Designing a nanobody against ribosome-binding factor A

The starting design is a 119-residue nanobody modelled against ribosome-binding factor A from an unclassified Chloroflexota bacterium. Every structure and outcome here is a computational prediction, not a measurement.

Target sequence: MTFKRADRVNALLQRELGTIISEELADPRIAFSTVTEVKITDDLRSARVHVSVLGDDEQIASTMKALEEATPYLRHELGTRTELRYVPELTFVSDRSAERSARISTLLRQAREREEKS

Starting binder sequence: DVQLVESGGGLVQAGGSLRLSCAASGFISRFDRLYWGRQAPGKGREWVSGISERLGVTAYAKSVKGRFTISRDNAKNTLYLQMNNLKPEDTALYYCARLSPSGNPQYYWGQGTQVTVSS

Folding the sequences together gives this model.
Amino acid sequence: MTFKRADRVNALLQRELGTIISEELADPRIAFSTVTEVKITDDLRSARVHVSVLGDDEQIASTMKALEEATPYLRHELGTRTELRYVPELTFVSDRSAERSARISTLLRQAREREEKS
Amino acid sequence: DVQLVESGGGLVQAGGSLRLSCAASGFISRFDRLYWGRQAPGKGREWVSGISERLGVTAYAKSVKGRFTISRDNAKNTLYLQMNNLKPEDTALYYCARLSPSGNPQYYWGQGTQVTVSS
């Protein structure tokens, strides 16, 4: 029961933050960022927001700083878009797993290559 | 459904140039991210370059910055990668990708086009 409530809030936050960041923020530093996962605390007061950033370490750092600067705006937008009683504090962390989500395409290419050799 | 088809790969000598194209068959939102990636034999996938239409910015991996240029022709629904001063380490399968980052992110991948750079 408790984990279902946190899971629903995680999914809600990931969806809404993803939309706000991708559609509302004008800061060019977030141009290649994507919210990949949200992990909220059991008391629903703090959320760790995983963000995938396409780019090198310098771009990643720049993006993370932009998201931290945008936190008051993001929390305000969450308050207007959701029915959460309390909008959690947000902590942004980088997630380098976005490139790995393309493994399905890689497996298909490898299968084609094996067929061509036989 | 969106399909992405890459073309323009081939064999080229080091120092040469190629221009890759990625034709999209479906509608691409201005919120989507378009990018090029590559995968060399026996190695992991590497991000190369990206473009954001809404924000009007481009970005490049350090290994290609100054040599590669990403661009888009919205009228032709086509993404380009101009590759200059090619090096043997640029040899890879190059693919374009579309990421719809809103809500539940959706990834769309092309099949790729081979680039081989001889020394």
């Amino acid at each position: 029961m408790t984990f279902k409530r946190a899971d629903r809030v995680n999914a809600l936050l990931q969806r809404e933050l993803g939309t706000i960041i991708s559609e509302e923020l004008a800061d060019p530093r977030i141009a290649f960022s994507t919210v990949t996962e949200v992990k909220i605390t059991d008391d629903l007061r703090s959320a760790r927001v995983h963000v995938s950033v396409l780019g090198d370490d310098e771009q990643i750092a720049s993006t993370m700083k932009a998201l931290e600067e945008a936190t008051p705006y993001l929390r305000h937008e969450l308050g207007t878009r959701t029915e959460l009683r309390y909008v959690p504090e947000l902590t942004f962390v980088s997630d380098r797993s976005a490139e790995r989500s393309a493994r399905i395409s890689t497996l298909l290419r490898q299968a084609r290559e094996r067929e061509e050799k036989s | 459904d969106v399909q992405l088809v890459e073309s323009g790969g081939g064999l080229v000598q080091a120092g040469g140039s190629l221009r890759l194209s990625c034709a999209a068959s479906g509608f691409i939102s201005r919120f989507d991210r378009l990018y090029w990636g590559r995968q060399a034999p026996g190695k992991g996938r590497e991000w190369v370059s990206g473009i954001s239409e809404r924000l009007g910015v481009t970005a490049y991996a350090k290994s290609v910055k100054g040599r590669f240029t990403i661009s888009r022709d919205n009228a032709k629904n086509t993404l380009y990668l101009q590759m200059n001063n090619l090096k043997p380490e640029d040899t890879a399968l190059y693919y374009c990708a579309r990421l719809s980052p809103s809500g539940n992110p959706q990834y769309y991948w092309g099949q790729g086009t081979q680039v081989t750079v001889s020394s």

Numbering runs sequentially along each chain, without an antibody scheme, and all mutations are in the binder. Its binding loops CDR1 and CDR2 meet the target between Ser22 and Ser33, a stretch running from a helix through a loop into a strand. CDR3 reaches that helix and target Thr34, while framework Trp47 rests on target Leu54 and Gly55. Each design is compared with the working design, the best so far.

Problem: Would changing arginine 33 to tryptophan and tyrosine 107 to glycine make a stronger or a weaker candidate?

Solution: Far weaker, the prediction suggests. Binder Arg33 hydrogen-bonds to the backbone of target Ile30, Ala31 and Ser33, while binder Tyr107 only grazes target Ala98. The variant cannot be placed reliably. A rigid tryptophan may fit poorly against that backbone, but either mutation could be responsible.

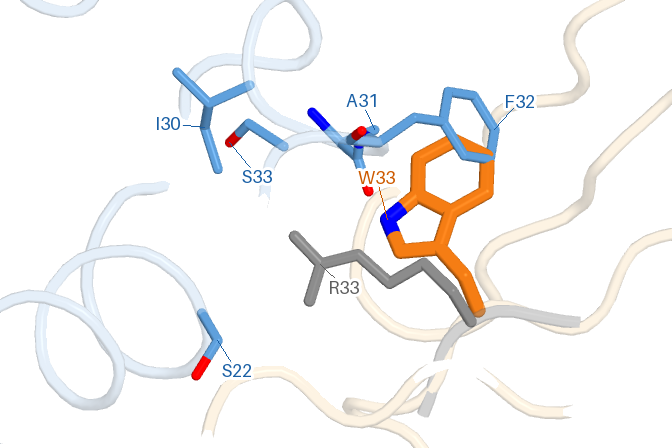
Arginine 33 (gray) to tryptophan (orange), overlaid on the earlier pose, with target Ile30 through Ser33 in blue. Dashes in these pictures mark polar contacts in a single prediction; the text counts only contacts that most of the models share.

Problem: Does changing glycine 50 to tyrosine and glycine 103 to serine do anything to binding at all?

Solution: Yes, it greatly weakens predicted binding. Binder Gly50 lies just within reach of target Phe32, and the backbone of binder Gly103 hydrogen-bonds to target Thr19. With side chains added, no dependable pose emerges, perhaps because one or both sites lack room.

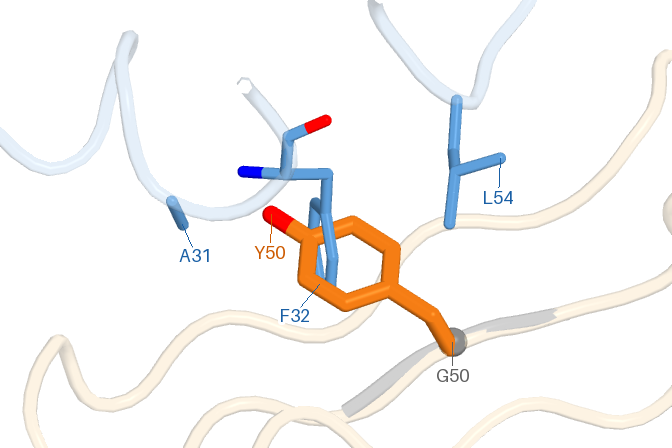
Glycine 50 to tyrosine, overlaid on the earlier pose beside target Ala31, Phe32 and Leu54.

Problem: Does changing leucine 55 to tyrosine and asparagine 104 to phenylalanine strengthen binding?

Solution: No, predicted binding gets weaker. Leucine touches target Ala26 and Ala31; tyrosine covers more of that loop and bonds to the backbone of target Ile21 and Leu25. Phenylalanine reaches target Gln14, where asparagine has no steady partner. However, the binder shifts, and its Arg54 and Pro101 lose contacts with target Ser22, which may outweigh the gains.

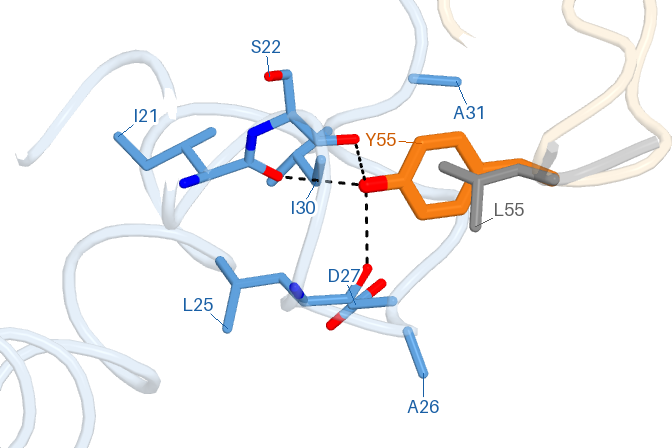
Leucine 55 to tyrosine, with target Ile21, Leu25, Ala26 and Ala31.

Problem: Would serine 52 to glycine, with tyrosine 107 to isoleucine, be a step backward?

Solution: Yes, modelled binding worsens sharply. Binder Ser52 sits against target Phe32, whereas binder Tyr107 is peripheral. Glycine could remove that support and loosen CDR2, though the variant has no trustworthy pose to confirm this.

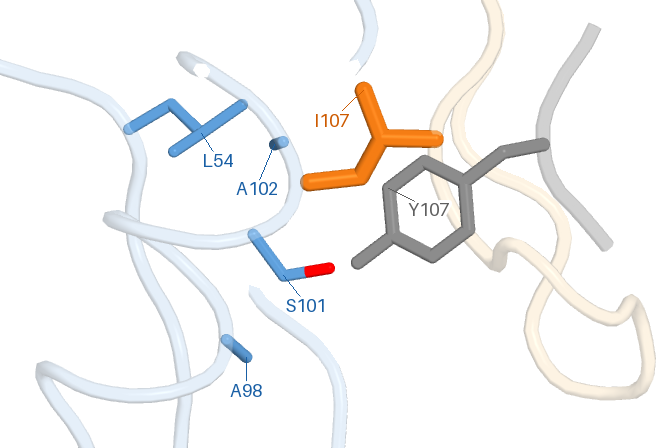
Tyrosine 107 to isoleucine, near target Ala98, Ser101 and Ala102.

Problem: What is your best estimate: does glycine 50 to phenylalanine strengthen, weaken or preserve binding?

Solution: Weakens it greatly, by the computed estimate. Replacing glycine's faint contact with target Phe32 by a ring is enough to leave the binder without a convincing placement. Together with the earlier tyrosine, this suggests a cramped site.

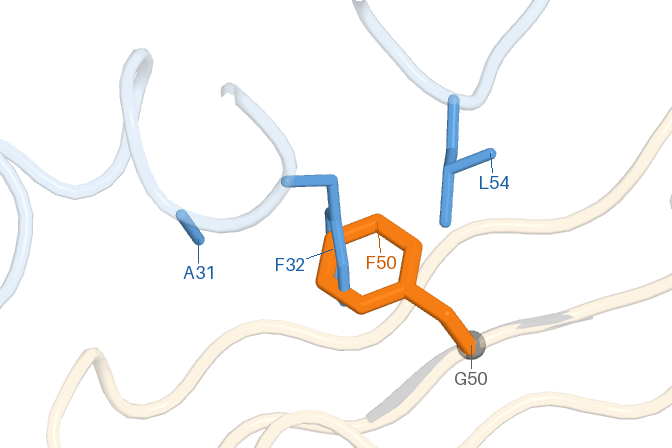
Glycine 50 to phenylalanine, overlaid on the earlier pose beside target Ala31, Phe32 and Leu54.

Problem: Assess whether glycine 50 to leucine, with proline 101 to asparagine, damages binding.

Solution: It does; predicted binding suffers. Leucine presses on target Ala31 and Phe32, and asparagine replaces proline's packing on target Ser22 with a hydrogen bond. But the pose moves: binder Ser52 leaves target Phe32, and binder Glu46 approaches the like-charged target Asp56. Crowding at position 50 is again plausible.

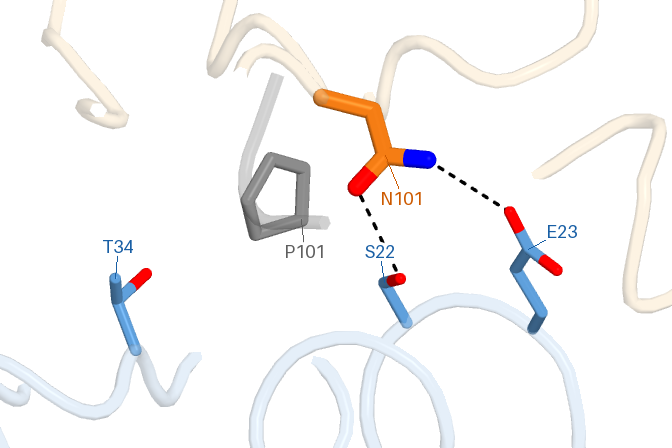
Proline 101 to asparagine, with target Ser22, Glu23 and Thr34.

Problem: Would changing phenylalanine 31 to leucine and leucine 99 to lysine give a stronger or a weaker candidate?

Solution: Much weaker, it seems from the prediction. Binder Phe31 rests on target Glu23, and binder Leu99 on target Thr34. The variant's position is uncertain. Burying lysine's charge could be costly, as could losing the ring.

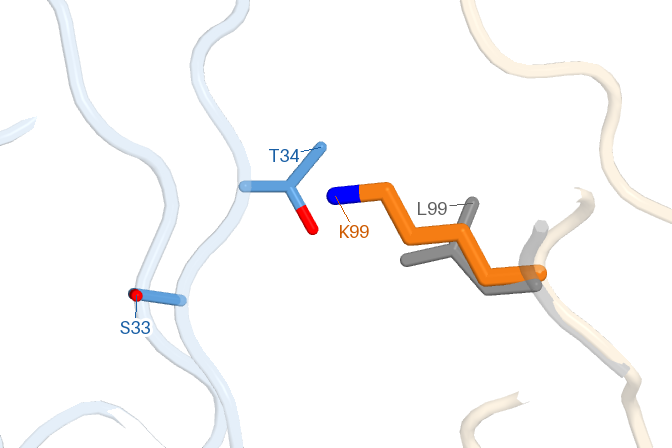
Leucine 99 to lysine, overlaid on the earlier pose beside target Ser33 and Thr34.

Problem: Does arginine 54 to methionine affect binding at all?

Solution: Yes, it weakens modelled binding. Both side chains lie against target Glu23, but methionine cannot donate arginine's hydrogen bonds to the backbone of target Ser22 and Leu25. The pose shifts, and binder Ser102 loses its bonds to target Ser22 and Glu23. Arginine appears to anchor the binder at the helix end.

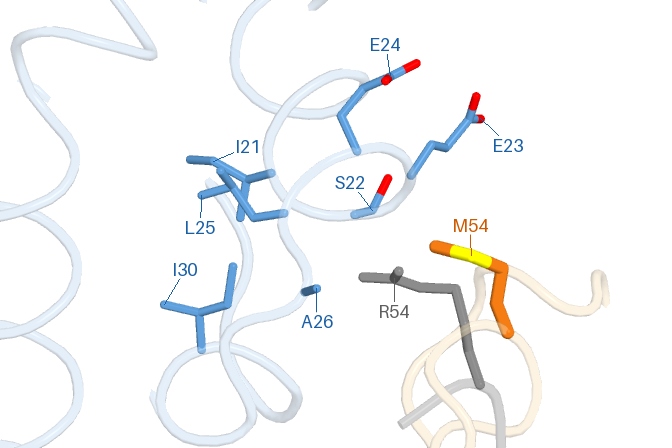
Arginine 54 to methionine, with target Ser22, Glu23 and Leu25.

Problem: Does changing leucine 55 to phenylalanine and valine 57 to methionine strengthen binding?

Solution: Yes, predicted binding strengthens. Phenylalanine keeps leucine's contacts and adds target Asp27, Pro28 and Ile30. Methionine trades valine's contact with target Phe32 for Pro28 and Ala31. These larger nonpolar side chains seem to cover the target loop better, although their contributions cannot be separated. Both enter the working design.

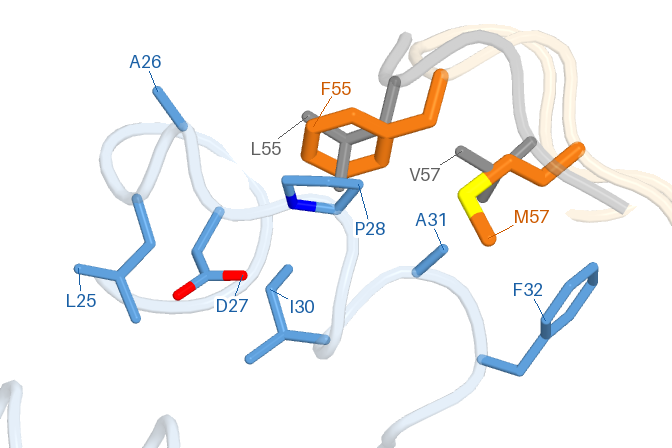
Leucine 55 to phenylalanine and valine 57 to methionine, with target Ala26, Pro28, Ala31 and Phe32.

Problem: Would arginine 33 to tryptophan, with alanine 59 to leucine, be a step backward?

Solution: Yes, a large one for predicted binding. Binder Arg33 now bonds to the backbone of target Ala31 and Ser33, and binder Ala59 fits against target Phe32. No reliable pose survives, possibly because both replacements crowd this region.

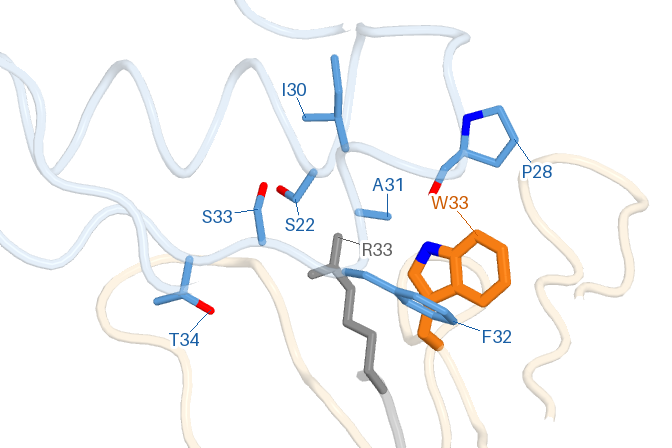
Arginine 33 to tryptophan, with target Ala31, Phe32 and Ser33.

Problem: By your estimate, does arginine 33 to glutamine strengthen, weaken or preserve binding?

Solution: Strengthens it, by this prediction. Glutamine keeps the backbone bond to target Ser33, gives up the one to Ala31 and lies against Phe32. A smaller, neutral side chain may fit more comfortably while still offering a hydrogen bond. The working design takes this mutation.

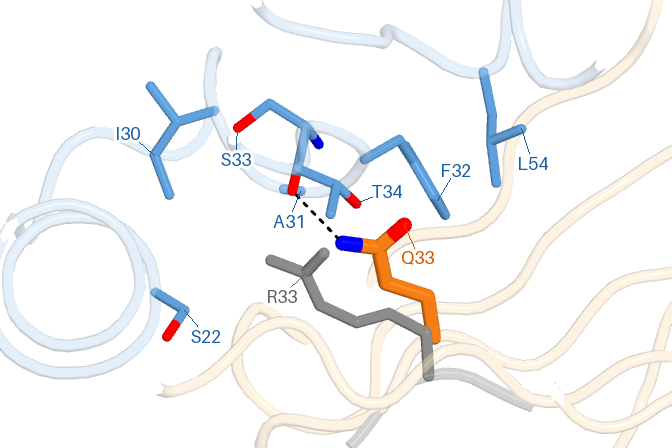
Arginine 33 to glutamine, with target Ala31, Phe32 and Ser33.

Problem: Assess whether phenylalanine 31 to methionine, with phenylalanine 55 to tyrosine, damages binding.

Solution: It does; computed binding declines. Methionine loses the ring's contact with target Glu23 and merely brushes Ser22. Tyrosine keeps the loop contacts and adds a backbone bond to target Leu25. Elsewhere, binder Ser102 loses its bond to target Glu23, and binder Arg45 nears the like-charged target Arg103. Neither mutation can be blamed alone.

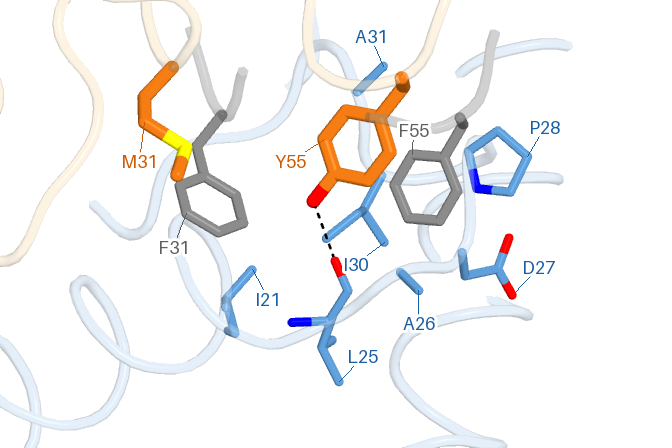
Phenylalanine 55 to tyrosine and phenylalanine 31 to methionine, with target Leu25, Pro28 and Ile30.

Problem: Would changing glutamate 53 to leucine and asparagine 104 to phenylalanine make a stronger or a weaker candidate?

Solution: Stronger, the modelling suggests. Asparagine only skims target Arg15, whereas phenylalanine lies along the target helix at Ala11, Gln14 and Arg15, whose carbon atoms can accommodate a ring. Binder position 53 has no steady contact before or after, so contacts cannot explain any part it plays. The credit belongs to the pair, and both carry forward.

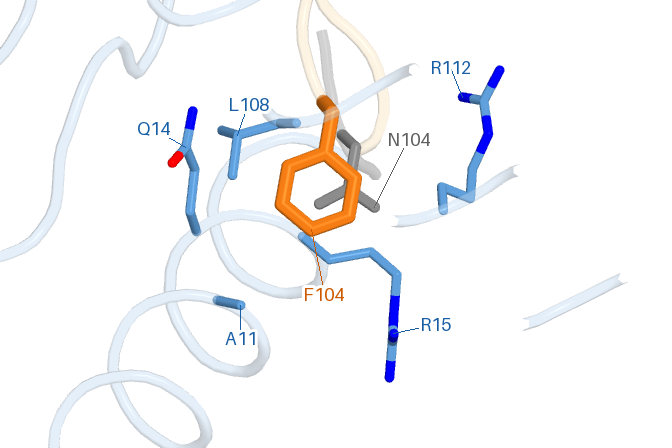
Asparagine 104 to phenylalanine, with target Ala11, Gln14 and Arg15.

Problem: Does changing serine 52 to isoleucine and phenylalanine 55 to threonine do anything to binding?

Solution: Yes, it weakens predicted binding severely. Isoleucine still touches target Ala31 and Phe32 but lacks the hydrogen bond serine now makes to the Ala31 backbone. Threonine loses all of the ring's steady contacts. Together they probably loosen the hold on the target loop.

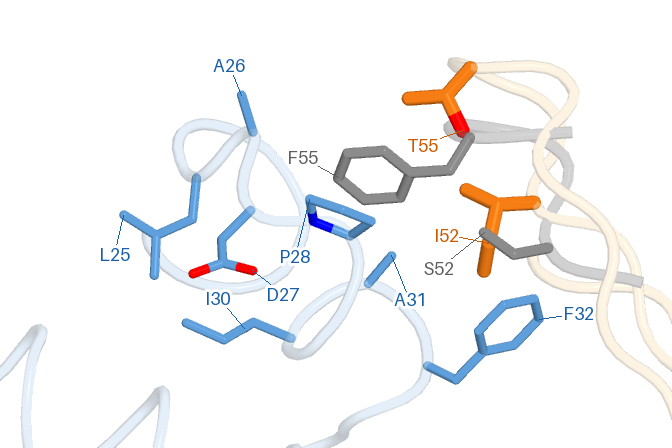
Phenylalanine 55 to threonine and serine 52 to isoleucine, with target Pro28, Ala31 and Phe32.

Problem: Does changing serine 52 to alanine and glycine 103 to leucine strengthen binding?

Solution: No, expected binding gets far weaker. Alanine also forfeits the bond to target Ala31. Leucine reaches target Arg15 but loses glycine's backbone bond to target Thr19, and binder Phe104 comes away from target Ala11 and Arg15. Both CDR2 and CDR3 appear disturbed.

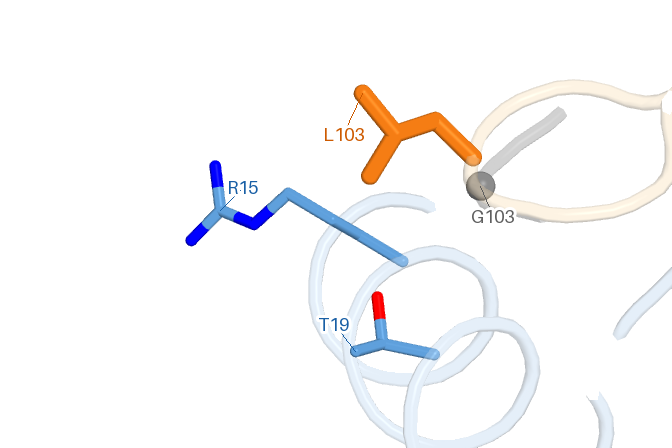
Glycine 103 to leucine, with target Arg15 and Thr19.

Problem: Would phenylalanine 31 to arginine, with arginine 54 to tryptophan, be a step backward?

Solution: Yes, predicted binding worsens. The new arginine keeps contact with target Glu23 and bonds to its backbone. Tryptophan finds no steady partner, however, and losing the backbone bonds to target Ser22 and Leu25 may matter more.

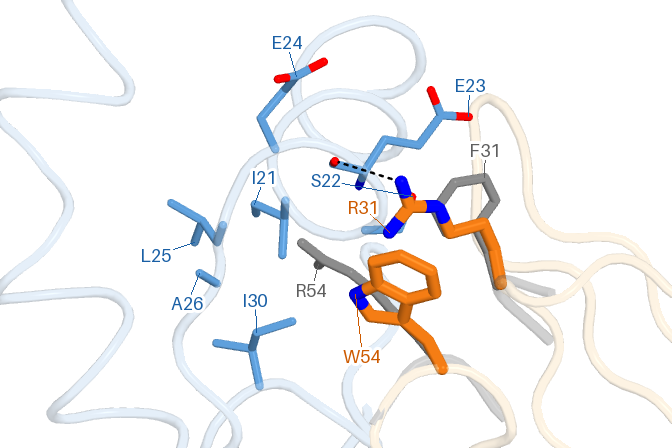
Arginine 54 to tryptophan and phenylalanine 31 to arginine, with target Ser22, Glu23 and Leu25.

Problem: Would you estimate that arginine 54 to lysine strengthens, weakens or preserves binding?

Solution: Roughly preserves it, by the computed estimate. Lysine keeps the backbone bonds to target Ser22 and Leu25 and swaps packing on Glu23 for another backbone bond. Given the methionine and tryptophan results, a flexible, positive hydrogen-bond donor seems to suit this helix end. The working design keeps arginine.

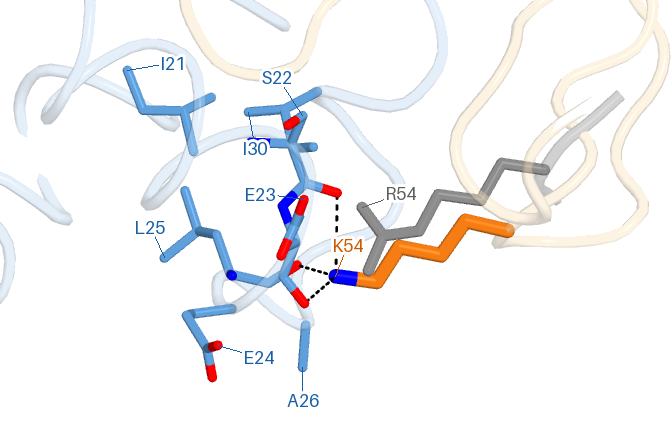
Arginine 54 to lysine, with target Ser22, Glu23 and Leu25.

The best design overall combines arginine 33 to glutamine, glutamate 53 to leucine, leucine 55 to phenylalanine, valine 57 to methionine and asparagine 104 to phenylalanine. It is predicted to bind far better than the start, with a confidently modelled interface.

Final binder sequence: DVQLVESGGGLVQAGGSLRLSCAASGFISRFDQLYWGRQAPGKGREWVSGISLRFGMTAYAKSVKGRFTISRDNAKNTLYLQMNNLKPEDTALYYCARLSPSGFPQYYWGQGTQVTVSS

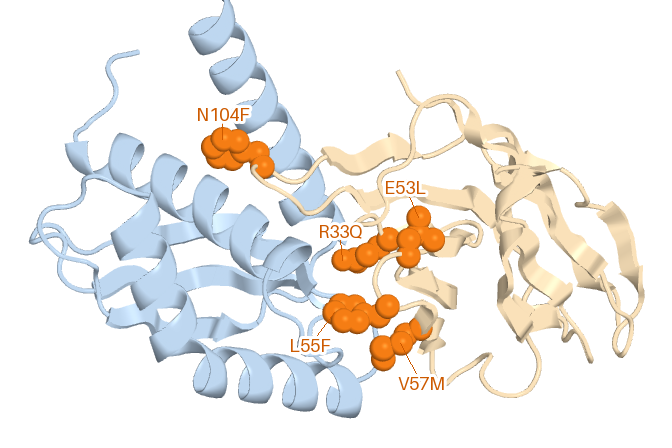
The final complex, with the target pale blue, the binder pale orange and side chains that differ from the start as orange spheres.

The predictions favor a binder that pairs nonpolar coverage with hydrogen bonds to the target's backbone. Coverage comes from binder Phe55 and Met57 on the loop around target Pro28, and from binder Phe31 and Phe104 on helical surface. For the bonds, they favor glutamine at binder position 33, serine at 52, and arginine or lysine at 54. Binder Ser102 and Gly103 add hydrogen bonds to the helix, and binder Lys65 forms a salt bridge with target Asp56.

They disfavor bulk at binder position 50 and a nonpolar side chain at 54. On the less direct evidence of paired mutations, they also argue against tryptophan at 33, tyrosine or threonine at 55, lysine at 99, and replacing the binder's Phe31, Ser52 or Gly103.